The surface covered by the binder lies on a truncated long-chain-fatty-acid–CoA ligase from Carboxydothermus. It consists largely of loops, with parts of a strand and of helices alongside, and mixes hydrophobic side chains with charged ones.

Target sequence: MTPREIEDVFYEYAEVLDVAVVGINEPLATENAVAFVVLKDKAYVEKLLEFCRTKLPPRYIPKKIIPVDFIPKTKTGKVLFGELKEKAI

Starting binder, a helical minibinder of 67 residues: SMEAFIAALSRETKTDLYDMANLATDDYLDELEKERAKGGSPKIIREIEEEIAFNERVADIADAALQ

Predicted starting complex, target first:
């Protein structure tokens, strides 16, 4: 299961406006994956986690789900991972 | 090949390359807009478009290797 396939599952939750899943090591595994999410309401983070548990095998549930105000991107919509790495601390 | 070269890089270096290639594309898109606005030559426009295509290819290869 790739970072993009995990992102697609996140988008099934109505509160998710934007998402970026980052794999820390290869191959992707839950102990290494971090999800950055833009939510309509950040109060839904715990409900989003419950949703992920119903949709994803346990090993693909991201280790961290970090709510953010926006995901930094280029003009062509490409995620800027350097800026996201600073948020994972 | 470029694919093989990029695949052999560390995950950190692949990610840095992806970011750098996409930022370069943004810069060349700005240059393209400026050149078109001043009625720039077809040759200069084509050269800028080639740089964009190259950087988009680099970003696509890095992204695929990160998946």
């Amino acid at each position: 299961m790739t970072p993009r396939e995990i992102e697609d599952v996140f988008y099934e939750y109505a509160e998710v406006l934007d998402v970026a899943v980052v794999g820390i090591n290869e191959p992707l595994a839950t102990e290494n994956a971090v999800a950055f999410v833009v939510l309509k309401d950040k109060a839904y983070v715990e409900k989003l986690l419950e949703f992920c548990r119903t949709k994803l095998p346990p090993r693909y549930i991201p280790k961290k789900i970090i709510p953010v105000d926006f995901i930094p991107k280029t003009k062509t919509g490409k995620v800027l991972f350097g800026e996201l790495k600073e948020k994972a601390i | 090949s470029m694919e093989a070269f990029i695949a052999a890089l560390s995950r950190e270096t692949k990610t840095d390359l992806y970011d750098m290639a996409n930022l370069a594309t943004d810069d060349y898109l700005d240059e393209l807009e400026k050149e078109r606005a001043k009625g720039g030559s077809p040759k200069i426009i084509r050269e800028i478009e080639e740089e964009i295509a190259f950087n988009e290819r680099v970003a696509d290869i890095a992204d695929a290797a990160l998946q």

The binder's second helix lies across the target from Glu26, past Phe81 and Leu80, to Lys75, while the end of its third helix meets target Arg4. All structures and binding effects described here are computed, and none has been checked by experiment. Each variant is built on and compared with the template, the best design up to that point. Substitutions always refer to the binder.

## Variant 1: Asp63Glu

Asp63Glu is predicted to impair binding severely. In the template, Asp63 on the third helix forms a salt bridge with target Arg4. Glutamate keeps the charge, yet the variant cannot be placed reliably on the target, which suggests that side-chain length matters here. Asp63 stays.

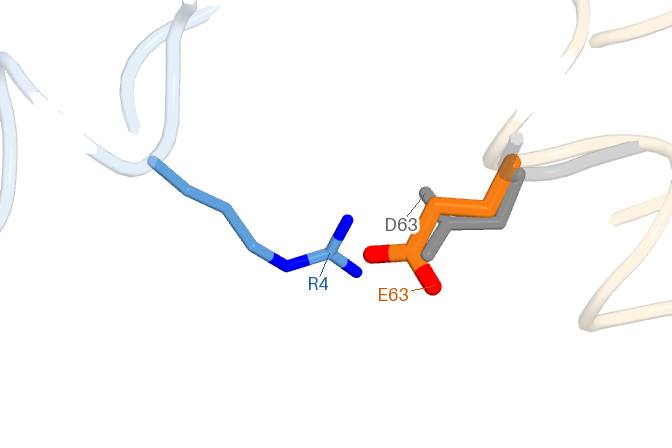
Asp63Glu near target Arg4, overlaid on the template's pose, with the old side chain gray, the new one orange and target residues blue. Only one of the repeated predictions is pictured each time, with dashes for its possible hydrogen bonds; the text follows the consensus of the predictions, so the two can differ.

## Variant 2: Arg11Tyr

Arg11Tyr outperforms the template in silico by a wide margin. Arg11, on the second helix, rests against target Asn25 and Glu26 and forms a salt bridge with the latter. Tyrosine instead lies against target Gly23 and hydrogen-bonds to its backbone. Glycine leaves the main chain accessible, which probably suits a flat ring with a polar tip. Elsewhere, binder Tyr18 gains contact with target Lys78, and binder Gln67 loses contact with target Arg4. This variant becomes the template.

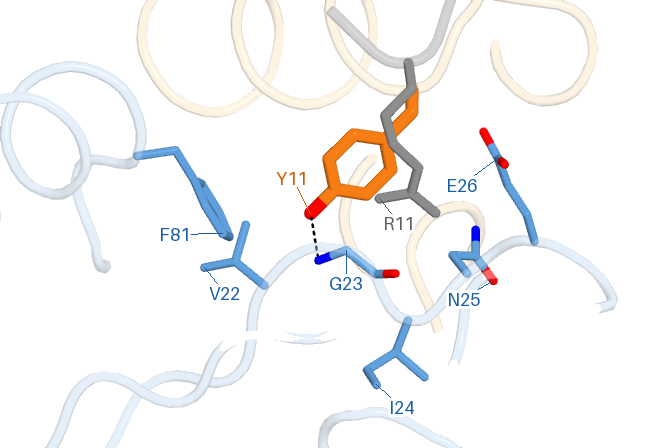
Arg11Tyr with target Val22 through Glu26 and Phe81.

## Variant 3: Tyr18Phe, Asp19Ile and Asp26Thr

Together, Tyr18Phe, Asp19Ile and Asp26Thr are strongly disfavored by the calculation, and no dependable pose emerges. All three sit on the second helix. In the template, Tyr18 touches target Lys78 and Phe81, Asp19 hydrogen-bonds to the backbone of target Phe81 and Gly82, and Asp26 to that of target Lys75. Isoleucine's side chain cannot form such bonds, a plausible cost, although the three effects cannot be separated. None is kept.

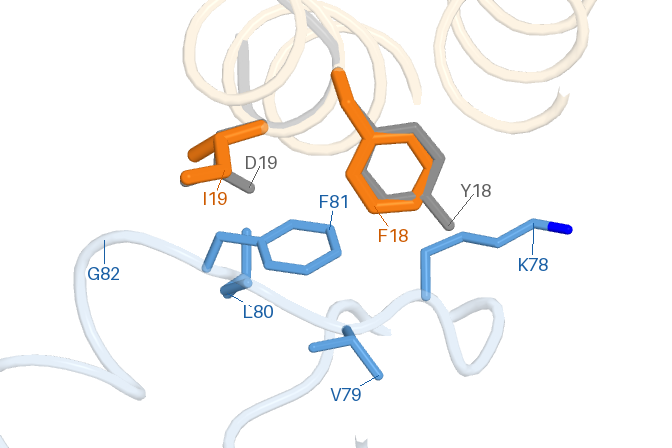
Asp19Ile and Tyr18Phe overlaid on the template's pose, beside target Lys78 through Gly82.

## Variant 4: Ala65Thr

With Ala65Thr, predicted binding is greatly impaired, so alanine remains. Neither residue at this third-helix position contacts the target consistently, and the only gain is between binder Tyr11 and target Glu26. The contacts do not explain the result, though β-branched threonine may suit the helix less well.

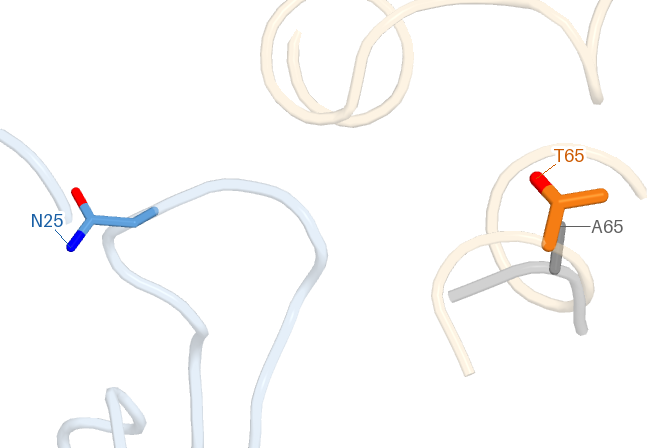
Ala65Thr with target Asn25.

## Variant 5: Tyr11Arg, Thr15Ile and Thr25Ile

The combination of Tyr11Arg, Thr15Ile and Thr25Ile underperforms badly in silico and is dropped. It removes the tyrosine that bonds to target Gly23, replaces a threonine lying against target Phe81, and alters a second-helix position with no lasting target contact. The modeled placement becomes uncertain. Losing the Gly23 bond may contribute, but no single substitution can be blamed.

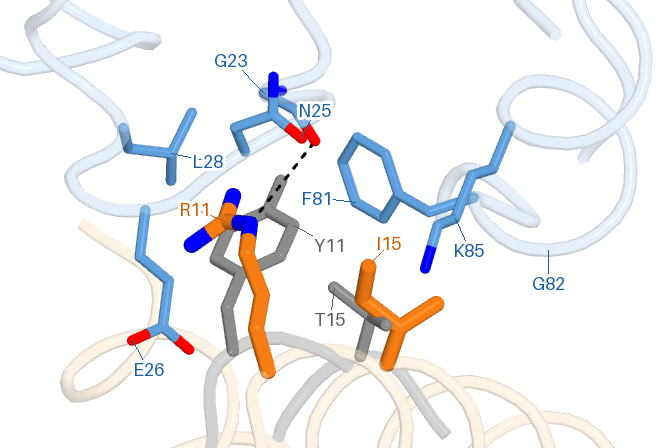
Tyr11Arg and Thr15Ile amid target Gly23, Asn25, Glu26, Leu28, Phe81, Gly82 and Lys85.

## Variant 6: Asp26Asn

The calculation strongly disfavors Asp26Asn. Asparagine preserves the contact and backbone hydrogen bond with target Lys75 but loses aspartate's contact with target Thr74. Since the two side chains are similar in size, the missing negative charge beside a lysine-rich target loop is a likely cause. The template keeps Asp26.

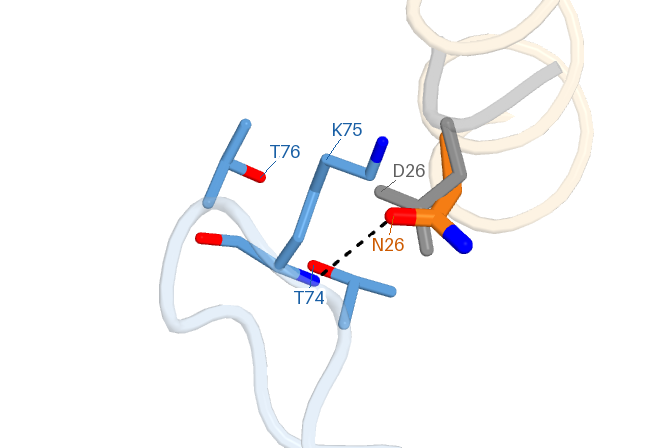
Asp26Asn beside target Thr74, Lys75 and Thr76.

## Variant 7: Tyr11Arg, Thr15Tyr and Pro42Gln

Tyr11Arg, Thr15Tyr and Pro42Gln are jointly predicted to improve binding. Whereas Thr15 touches only Phe81 on the target, Tyr15 lies against Val22, Phe81 and Lys85 and hydrogen-bonds to the Gly23 backbone. It thus takes over the bond made by binder Tyr11, while the restored Arg11 contacts target Gly23 and Glu26. Position 42, on the third helix, has no persistent target contact before or after. Tyr15 offers a plausible explanation, but its effect is not isolated. All three substitutions enter the template.

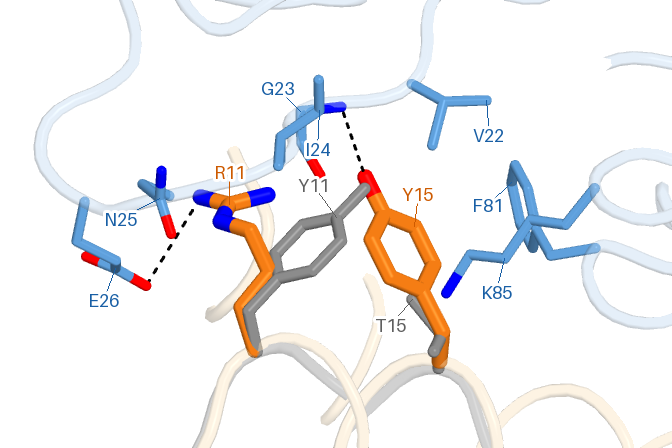
Tyr11Arg and Thr15Tyr with target Val22 through Glu26, Phe81 and Lys85.

## Variant 8: Thr25Val

Thr25Val leaves predicted binding essentially unchanged. Neither residue engages the target steadily, and exchanging a hydroxyl for a methyl group preserves the side chain's shape. Thr25 is retained.

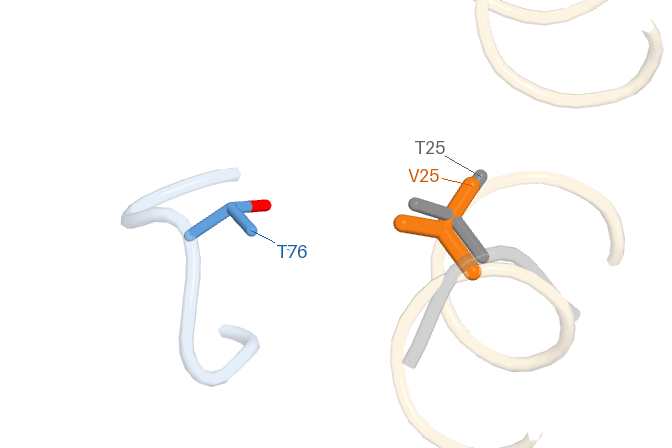
Thr25Val with target Thr76.

## Variant 9: Leu66Tyr

Leu66Tyr markedly underperforms in silico and is set aside. Leu66, near the end of the third helix, only grazes target Pro3, whereas tyrosine reaches target Phe81. Binder Asp16 also gains a salt bridge with target Lys85, and binder Gln67 rests against target Arg4. These added contacts do not account for the decline, although the larger ring might crowd the region where the second helix meets Phe81.

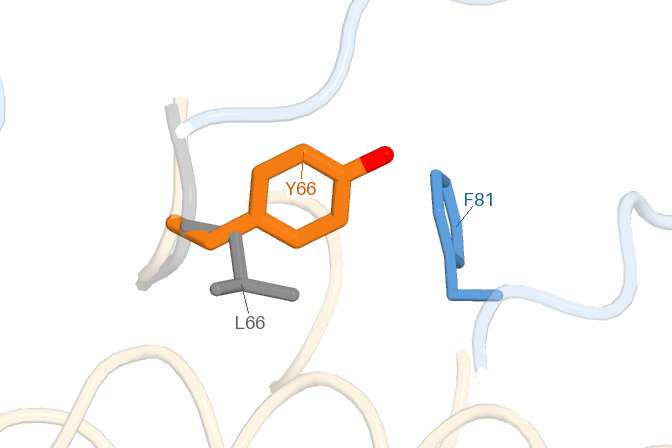
Leu66Tyr beside target Phe81.

## Variant 10: Asn22Asp

A large impairment of binding is predicted for Asn22Asp. Both residues lie against target Lys78, and the new carboxylate forms no salt bridge with it. The unchanged contact leaves the result unexplained. One possibility is repulsion from binder Asp19 and Asp26, on neighboring turns of the same helix. Asn22 stays.

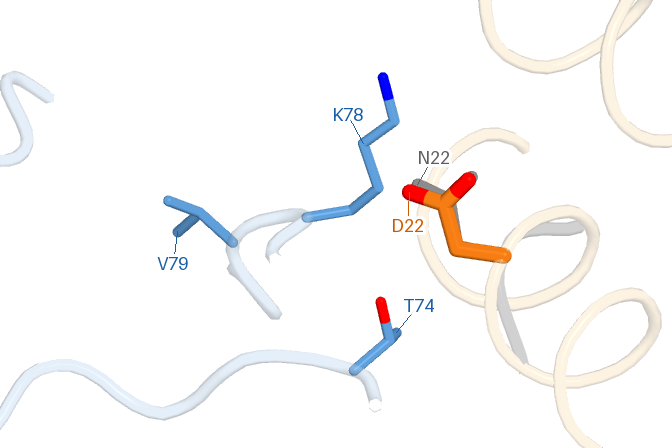
Asn22Asp with target Thr74, Lys78 and Val79.

## Variant 11: Asp26Glu

Asp26Glu performs about as well as the template in silico. Glutamate keeps the contacts with target Thr74 and Lys75, including the backbone hydrogen bond, although binder Tyr18 loses touch with target Lys78. Set against the asparagine result, this suggests that charge matters more than length at position 26. The template is unchanged.

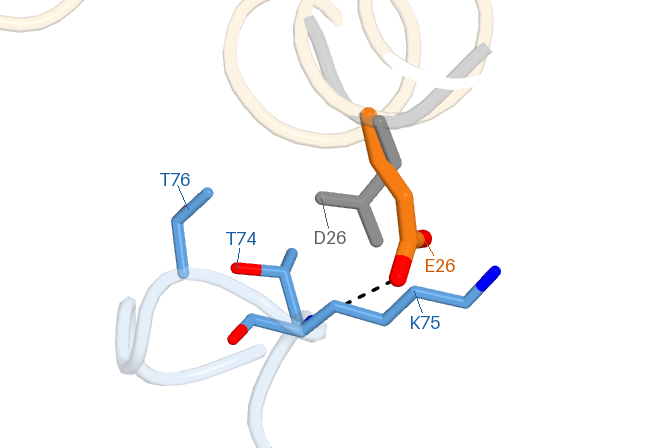
Asp26Glu beside target Thr74, Lys75 and Thr76.

## Variant 12: Tyr15Ile, Ala62Ile and Gln67Ala

The calculation heavily disfavors Tyr15Ile, Ala62Ile and Gln67Ala in combination, and finds no convincing placement. Isoleucine lacks the ring and hydroxyl with which Tyr15 spans target Gly23 and Phe81. Alanine shortens the terminal Gln67, which in this template touches target Thr2 and hydrogen-bonds to the backbone of target Arg4. Ala62, on the third helix, has no regular target contact. Any of the changes could contribute, and all are discarded.

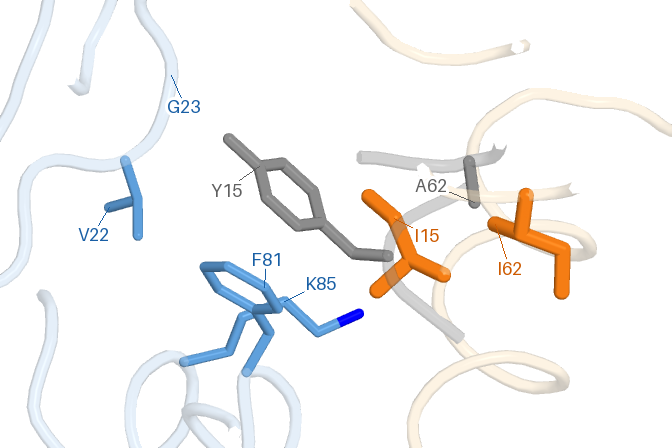
Tyr15Ile and Ala62Ile with target Val22, Gly23, Phe81 and Lys85.

## Variant 13: Asp63Arg

Asp63Arg is predicted to impair binding and is not adopted. The salt bridge with target Arg4 disappears, and the new arginine makes no stable target contact, as expected for like charges. Because glutamate also fares poorly, the position seems to need both the charge and the short reach of aspartate.

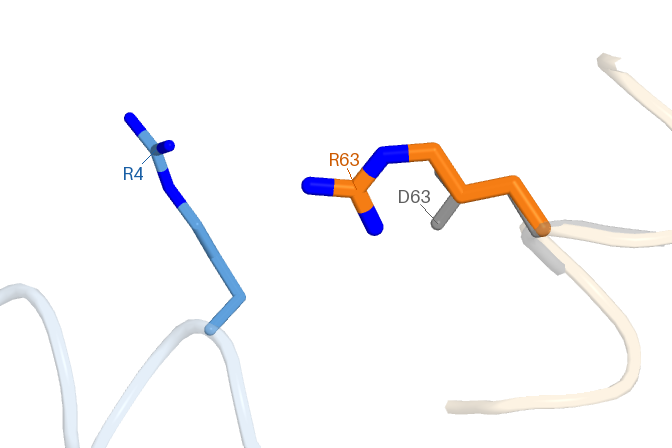
Asp63Arg near target Arg4.

## Variant 14: Asp26His

Asp26His underperforms substantially in silico, so aspartate remains. The variant has no well-defined pose to replace the template's contacts with target Thr74 and Lys75. Histidine is bulkier and, like asparagine, lacks a negative charge, which fits the inferred preference for a carboxylate here.

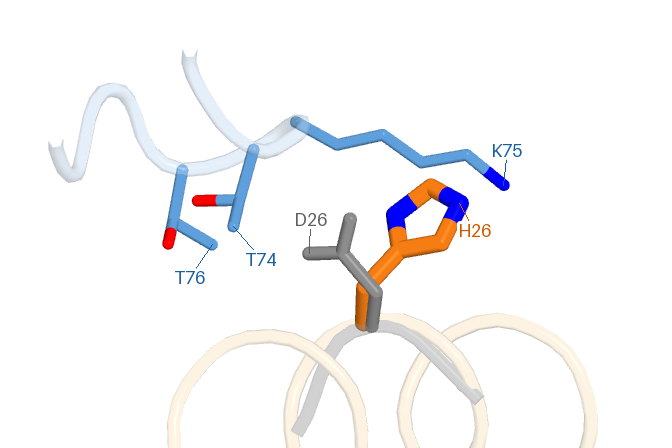
Asp26His overlaid on the template's pose, beside target Thr74, Lys75 and Thr76.

## Variant 15: Glu12Asn

Glu12Asn is favored by the calculation. Glu12, on the second helix, merely brushes target Lys85, whereas asparagine rests against it and forms a hydrogen bond. Binder Asp16, one turn along, gains a salt bridge with the same lysine, while binder Tyr18 loses its contact with target Lys78. The shorter, neutral amide may help position Lys85 between the two binder residues. This variant becomes the template.

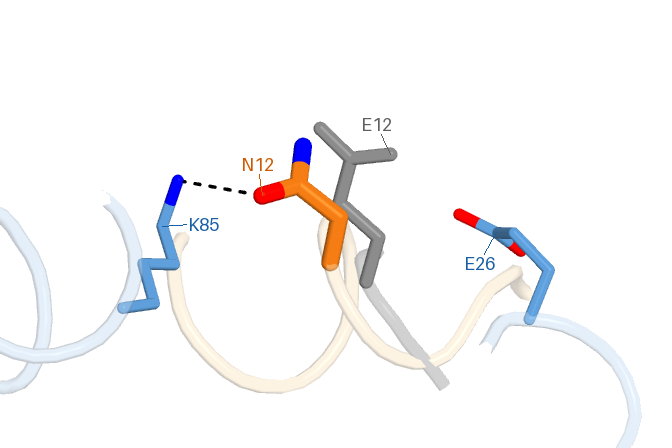
Glu12Asn with target Glu26 and Lys85.

## Variant 16: Tyr15Ala, Asp16Leu and Leu66Val

Combining Tyr15Ala, Asp16Leu and Leu66Val is predicted to impair binding sharply, and the binder's position becomes unresolved. The substitutions remove the ring lying against target Val22, Phe81 and Lys85, eliminate the charge paired with Lys85, and shorten a residue that scarcely reaches target Pro3. The first two seem the likelier causes, but their shares are unknown. None is carried forward.

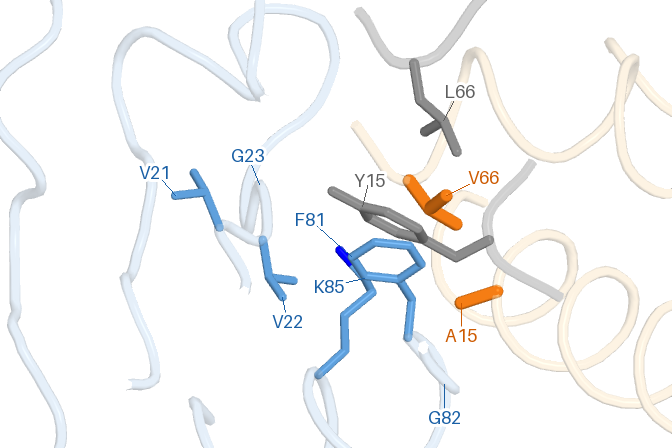
Tyr15Ala and Leu66Val with target Val21, Val22, Gly23, Phe81, Gly82 and Lys85.

## What the target asks of a binder

The best design is variant 15, which differs from the start by Glu12Asn, Thr15Tyr and Pro42Gln. It far outperforms the starting binder in silico, and its interface is modeled with confidence.

Final binder: SMEAFIAALSRNTKYDLYDMANLATDDYLDELEKERAKGGSQKIIREIEEEIAFNERVADIADAALQ

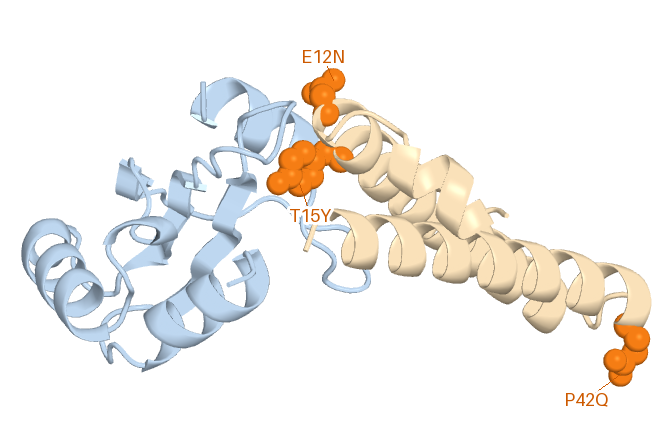
The final complex, with the target pale blue, the binder pale orange and side chains that differ from the start shown as orange spheres.

The predictions favor a tyrosine that reaches the backbone of target Gly23. Both positions 11 and 15 of the binder can supply it, and from 15 it also covers target Val22, Phe81 and Lys85. That lysine is well served by a neutral amide at binder position 12 beside a carboxylate at 16.

Further along the second helix, Tyr18 and Leu23 provide hydrophobic contact with target Phe81 and Leu80, respectively. Binder Asp19 bonds to the backbone of target Phe81 and Gly82, and binder Asp30 pairs with target Lys75, although none of these four is tested alone. The calculation prefers neutral asparagine to aspartate at position 22, accepts either aspartate or glutamate at 26, and favors aspartate over glutamate or arginine at 63, opposite target Arg4.

The changes to avoid, according to the predictions, are removing the negative charge at 26, lengthening or reversing the charged side chain at 63, and placing threonine at 65 or tyrosine at 66. Neither an added contact nor a complementary charge is enough by itself to improve predicted binding on this surface.